The starting design was a 63-residue minibinder whose two helices lay against a largely helical surface of the target, a PE domain-containing protein from Actinomycetes.

Target sequence: MAEELWLDPDRVASGGRDLASAGKQLGTERSGIGGEVASMSSQRPWGNDDIGQTFEKNYRPIEQQVLLAWEKLGLYVEGLGDAVVDTVRAATESDQHAAVQVERTYRKRS

Starting sequence: MSREELLREEEEAVERLIAAVNNLLDAVADGDATPEDIREAAEDVLEALKELRRAIRRMRESQ

Computed backbone of the complex, before any changes:
Amino acid sequence: MAEELWLDPDRVASGGRDLASAGKQLGTERSGIGGEVASMSSQRPWGNDDIGQTFEKNYRPIEQQVLLAWEKLGLYVEGLGDAVVDTVRAATESDQHAAVQVERTYRKRS
Amino acid sequence: MSREELLREEEEAVERLIAAVNNLLDAVADGDATPEDIREAAEDVLEALKELRRAIRRMRESQ
């Protein structure tokens, strides 16, 4: 059974929805688990002696940068998934030959 | 578990989280990455965060 090696619009759309869901989950877990991590680290579980203070000095900036980058990546990944779904919708309207011009039509409130 | 091992576990968890975040950044910047590539990178970030939470919990419980 020889199948064509072209993208199935339904499979691509499903992949886009899964990606958007993953981005949304990143945001949720960043707020939940990420907040829990920050709360626990504020209690200095590594101790307050020389070793603990040295560890904290190196760790704290990393924690802050990672959590910030995480938040923005979650939003970006979610938006990327939405854009994939929009691209499939446009291609389906114009057949798979269409050069899909993804409109930046996400302007309900500019 | 010794303090030194607990600190090492937390450092490893942080390093793994940084690596996962960098891999996700690379995937989103790559014009050829598929949605599945990006989803897998995102799942690795979530797993690394859970590992970091676990390492901090163990350290808190031992102190």

The binder's first helix ran from the target loop carrying Trp46 and Asp49 along a hydrophobic strip including Phe55, Trp70 and Leu73. Its second helix ran back past target Leu19, Leu26, Ile33, Glu36 and Met40. All structures and binding outcomes here were predicted by a model, not measured. Each design was compared with the best so far, called the parent sequence.

## Design 1: Ile56→Met

Ile56, on the binder's second helix, rested against target Val37 and Met40. The modelled interface for Ile56→Met was likely better than that of the parent sequence, and the mutation was kept. Methionine held both contacts and added target Ser41 and Tyr59, suggesting that a longer, flexible chain filled this site better.

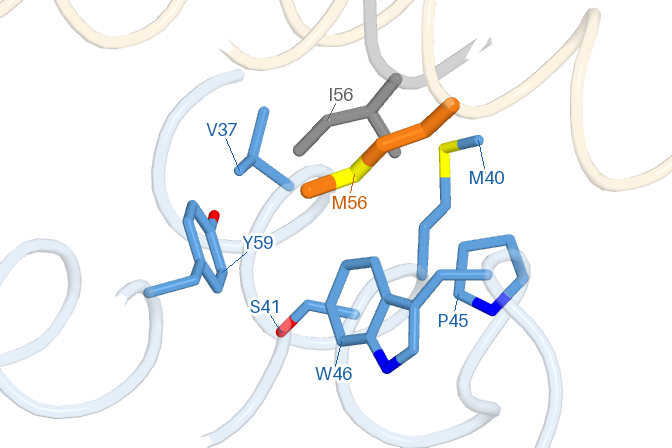
Ile56→Met, with the old side chain gray, the new one orange, and target residues including Val37, Met40, Ser41 and Tyr59 blue. The close-ups each come from a single predicted structure, whose polar contacts are dashed; the text goes by what most predictions agree on, which may be fewer bonds.

## Design 2: Leu7→Val

Leu7, on the binder's first helix, touched target Trp46 and Phe55. Predicted affinity for Leu7→Val stayed about the same, so leucine remained. Valine left both rings and only grazed target Ile51, which suggested that leucine's contacts contributed little.

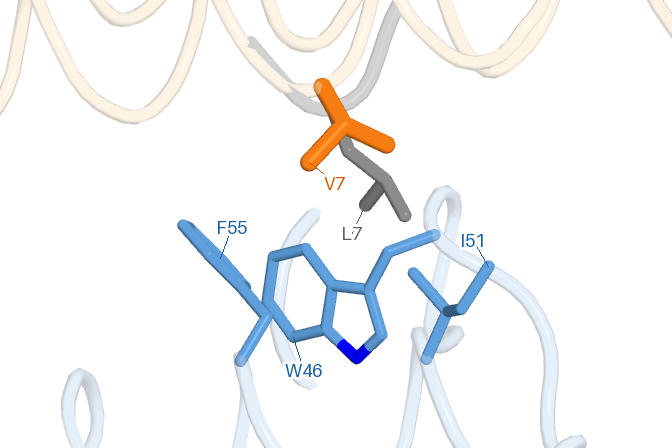
Leu7→Val beside target Trp46, Ile51 and Phe55.

## Design 3: Arg3→Asn

Near the binder's N-terminus, Arg3 hydrogen-bonded to the backbone of target Trp46, formed a salt bridge with Asp49 and touched Ile51. With Arg3→Asn, the binder's predicted hold was far weaker, and arginine stayed. The model could not place this variant reliably. Asparagine, short and neutral, probably could not reproduce arginine's bonds to the loop.

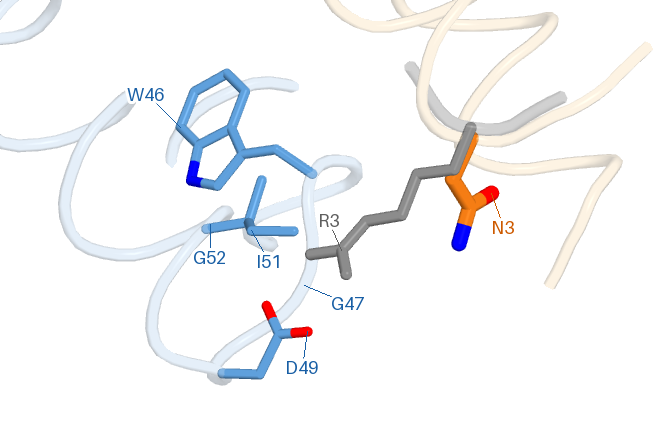
Arg3→Asn laid onto the earlier design's pose, near target Trp46, Asp49 and Ile51.

## Design 4: Arg3→Ile

The same arginine, partner to target Trp46, Asp49 and Ile51, was exchanged for a hydrophobic residue. Arg3→Ile impaired predicted binding and was dropped. Isoleucine found no stable contact, although binder Arg39 gained a hydrogen bond to the backbone of target Asp18. The loop seemed to need a long, positive hydrogen-bond donor.

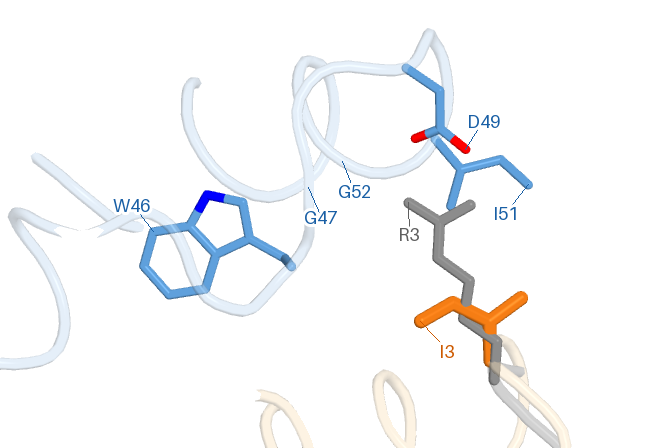
Arg3→Ile with target Trp46, Asp49 and Ile51.

## Design 5: Leu24→Tyr

Leu24, late in the binder's first helix, sat against target Leu73. In this binder, Leu24→Tyr sharply reduced computed binding, so leucine stayed. No dependable pose emerged, but tyrosine's larger ring and polar hydroxyl may have fitted poorly into this hydrophobic patch.

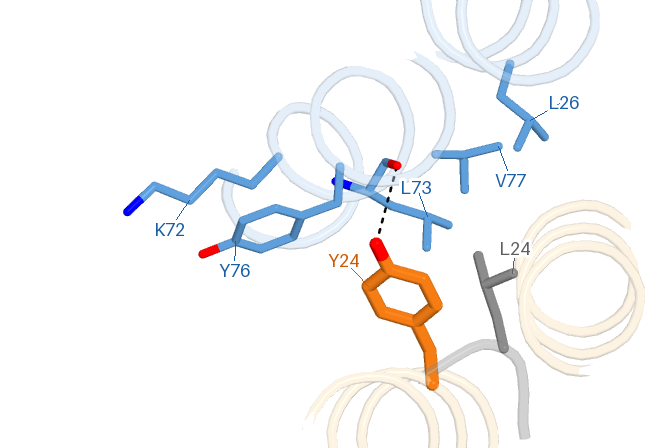
Leu24→Tyr among target Leu26, Leu73, Tyr76 and Val77.

## Design 6: Glu10→Leu and Leu25→Ala

On the binder's first helix, Glu10 met target Trp46 and Phe55, while Leu25 met target Leu73. With both mutations, the modelled interface likely rated better than that of the parent sequence, and both were carried forward. Each new residue kept the same partners. Leucine plausibly suited the aromatic rings better than a charged glutamate, but neither mutation was tested alone.

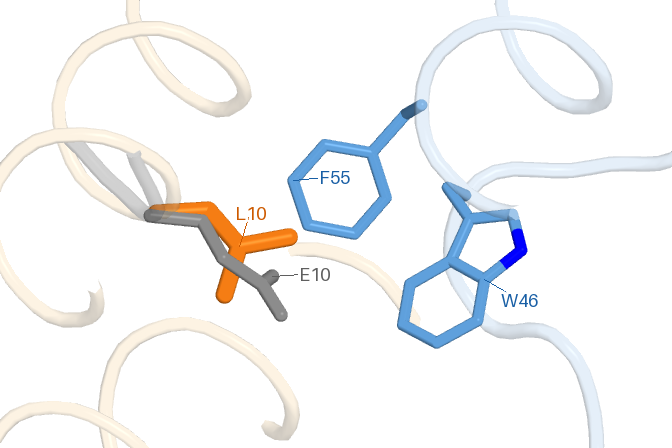
Glu10→Leu beside target Trp46 and Phe55.

## Design 7: Arg53→His

Arg53, on the binder's second helix, formed a salt bridge with target Glu36 and lay against Ile33 and Met40. Predicted affinity for Arg53→His was essentially level, and arginine was retained. Histidine lost the salt bridge but touched all three residues plus target Val37, so packing may have compensated.

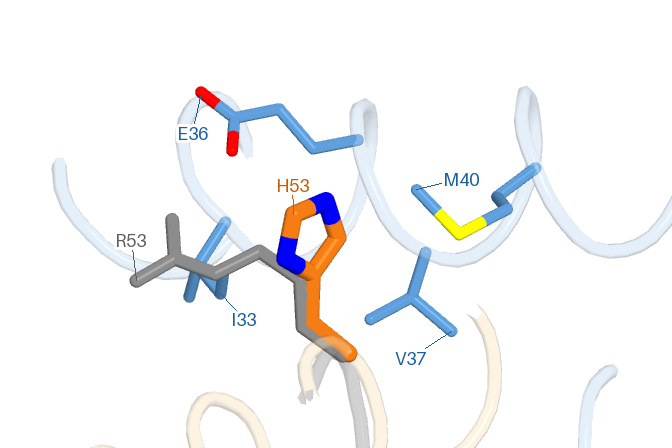
Arg53→His with target Ile33, Glu36, Val37 and Met40.

## Design 8: Met59→Leu

Met59, near the binder's C-terminus, covered target Pro45 and Trp46. In the Met59→Leu variant, the binder's modelled hold was about unchanged, and the parent sequence stood. Leucine touched only Pro45. Binder Met56 also lost target Trp46, while binder Leu7 shifted onto that ring from target Phe55, perhaps offsetting the losses.

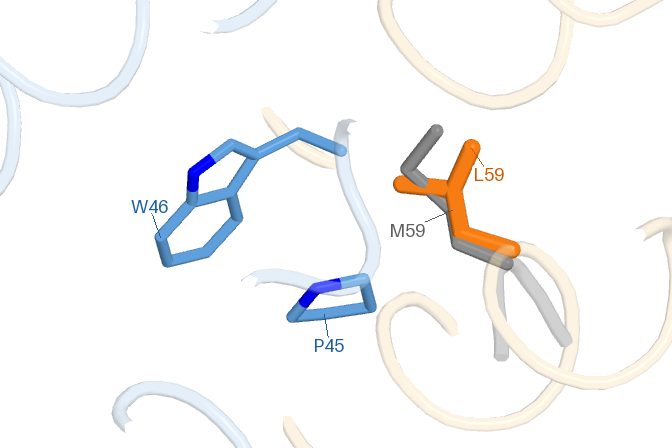
Met59→Leu next to target Pro45 and Trp46.

## Design 9: Leu46→Ile

Leu46, midway along the binder's second helix, contacted target Glu29 and Ile33. Leu46→Ile was notable because it greatly improved predicted binding, and it joined the parent sequence. Isoleucine left Ile33, kept Glu29 and reached target Gln25 and Leu26. Binder Ile38, Val45 and Arg60 also gained contacts, while others were lost. Branching nearer the backbone may have seated the helix more snugly.

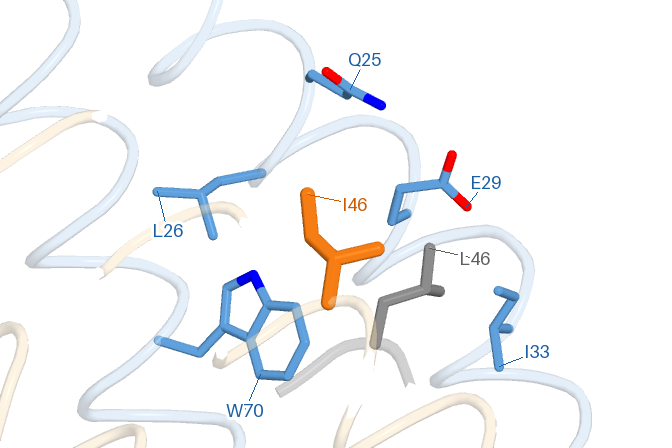
Leu46→Ile among target Gln25, Leu26, Glu29 and Ile33.

## Design 10: Arg3→Asp and Met56→Ile

Binder Arg3 bonded to target Trp46 and Asp49, and binder Met56 spanned target Val37, Met40, Ser41, Trp46 and Tyr59. Together, the mutations cut expected binding severely, and neither was kept. Aspartate made no lasting contact, and isoleucine retained only Met40. Both losses agreed with earlier designs, though their shares could not be separated.

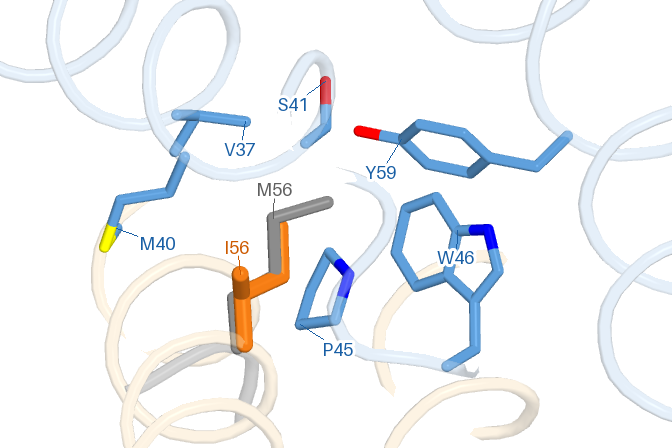
Met56→Ile with target Val37, Met40, Ser41, Trp46 and Tyr59.

## Design 11: Glu11→Met

Glu11, on the binder's first helix, leaned on target Phe55. The computed interface for Glu11→Met was likely on a par with that of the parent sequence, so glutamate stayed. Methionine touched the same ring and nothing more, suggesting little reward for hydrophobicity here.

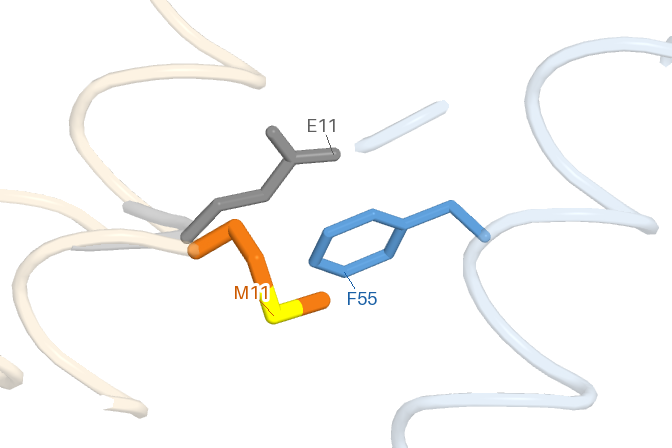
Glu11→Met beside target Phe55.

## Design 12: Leu7→Val and Arg57→Gln

Binder Leu7 touched target Phe55, while Arg57, on the second helix, formed a salt bridge with target Glu36 and met Met40. Predicted affinity for the double variant held about steady, and it was not adopted. Valine moved to target Ile51, and glutamine kept only Met40. This salt bridge appeared dispensable, perhaps because binder Arg53 still paired with Glu36.

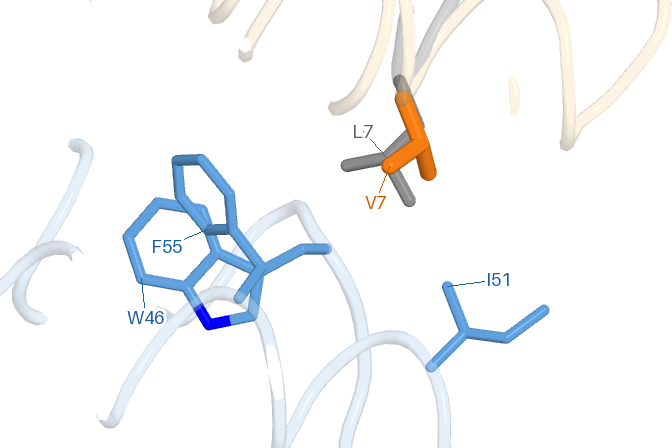
Leu7→Val near target Trp46, Ile51 and Phe55.

## Design 13: Arg53→Asp

Binder Arg53 lay across target Ile33 and Met40, its charge paired with Glu36. With Arg53→Asp, the predicted hold on the target was much weaker, and the mutation was discarded. Aspartate put a negative charge close to Glu36, and binder Val45 and Ile46 lost target Leu26. Since histidine had been tolerated without a salt bridge, repulsion was the likelier cause.

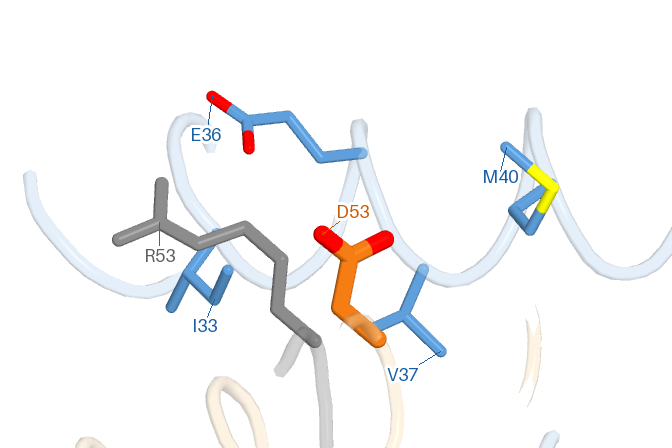
Arg53→Asp with target Ile33, Glu36, Val37 and Met40.

## Design 14: Leu49→Lys

Leu49, on the binder's second helix, nestled against target Ile33 and Trp70. Leu49→Lys drew attention because it badly impaired modelled binding, and it was set aside. The pose was too uncertain to show contacts, but burying a charge between these hydrophobic residues was probably costly.

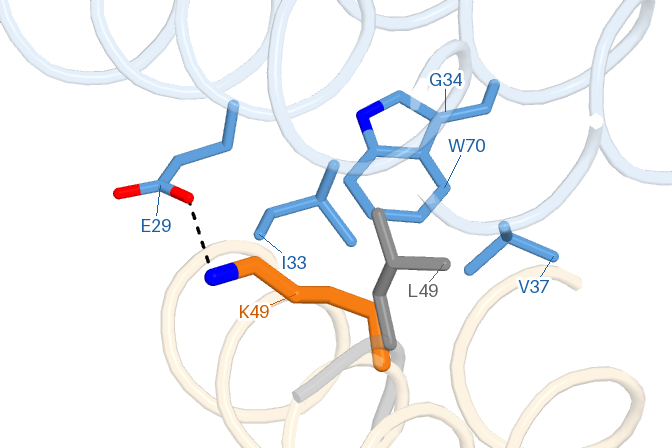
Leu49→Lys near target Glu29, Ile33, Val37 and Trp70.

## Design 15: Leu49→Arg

Binder Leu49, still against target Ile33 and Trp70, was next changed to arginine. In this binder, Leu49→Arg greatly lowered predicted binding and was not kept. Again there was no trustworthy placement. A long, charged chain seemed unsuited to the site, even with target Glu29 nearby.

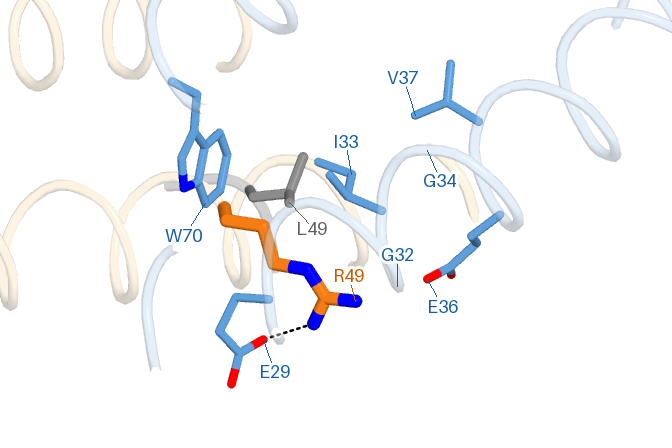
Leu49→Arg near target Glu29, Ile33, Glu36 and Trp70.

## Design 16: Leu49→Gly

This mutation removed the binder side chain that touched target Ile33 and Trp70. The modelled interface for Leu49→Gly was likely better than that of the parent sequence, and glycine was kept. It only brushed those two residues. Elsewhere, binder Ile18 gained target Val66 and binder Val21 gained target Val66 and Ala69, while the second helix shed some contacts. Removing bulk may have let the first helix settle closer, which would also fit the poor results with lysine and arginine.

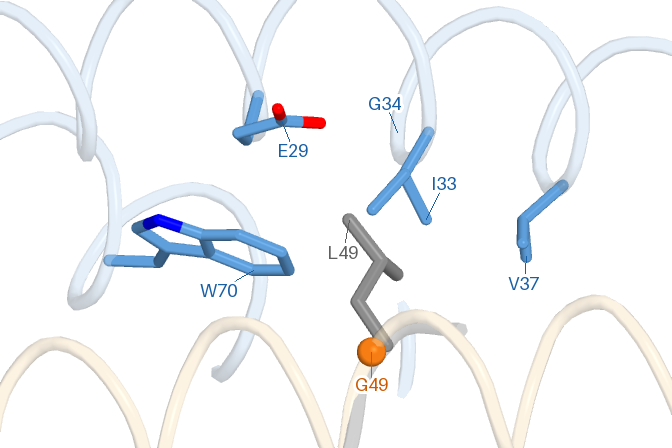
Leu49→Gly near target Glu29, Ile33, Val37 and Trp70.

## The final design

Design 16 was the best overall, with predicted binding far better than the start. It carried Glu10→Leu, Leu25→Ala, Leu46→Ile, Leu49→Gly and Ile56→Met, and its interface was modelled with confidence.

Final sequence: MSREELLRELEEAVERLIAAVNNLADAVADGDATPEDIREAAEDVIEAGKELRRAMRRMRESQ

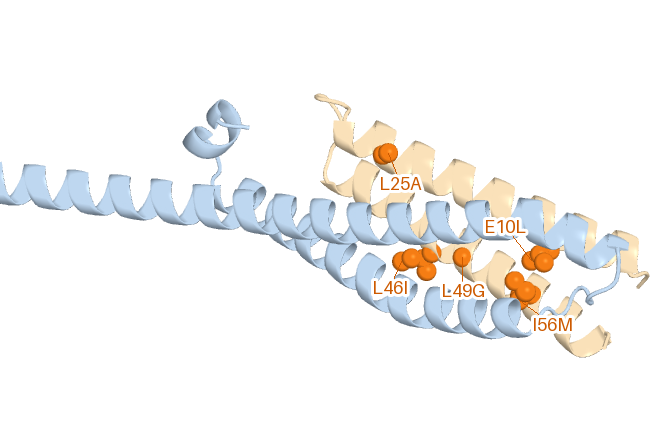
The final complex, with the target pale blue, the binder pale orange and side chains that differ from the start as orange spheres.

## What the predictions favored

The predictions favored a hydrophobic binder face anchored by Arg3, which bonded to target Asp49 and the Trp46 backbone. On the first helix, they favored leucine over tyrosine at position 24, against target Leu73. Binder Leu10, against the target's aromatic rings, and binder Ala25 were supported only as a pair.

On the second helix, they preferred a branched isoleucine at 46 beside target Leu26, glycine at 49 opposite target Ile33 and Trp70, and a long, flexible methionine at 56 reaching target Ser41 and Tyr59. Position 53 accepted arginine or histidine beside target Glu36. Binder positions 7, 11, 57 and 59 tolerated the substitutions tried.

The changes to avoid, by these predictions, were replacing Arg3, putting tyrosine's bulk at 24, placing a long positive side chain at 49, and setting a negative charge at 53.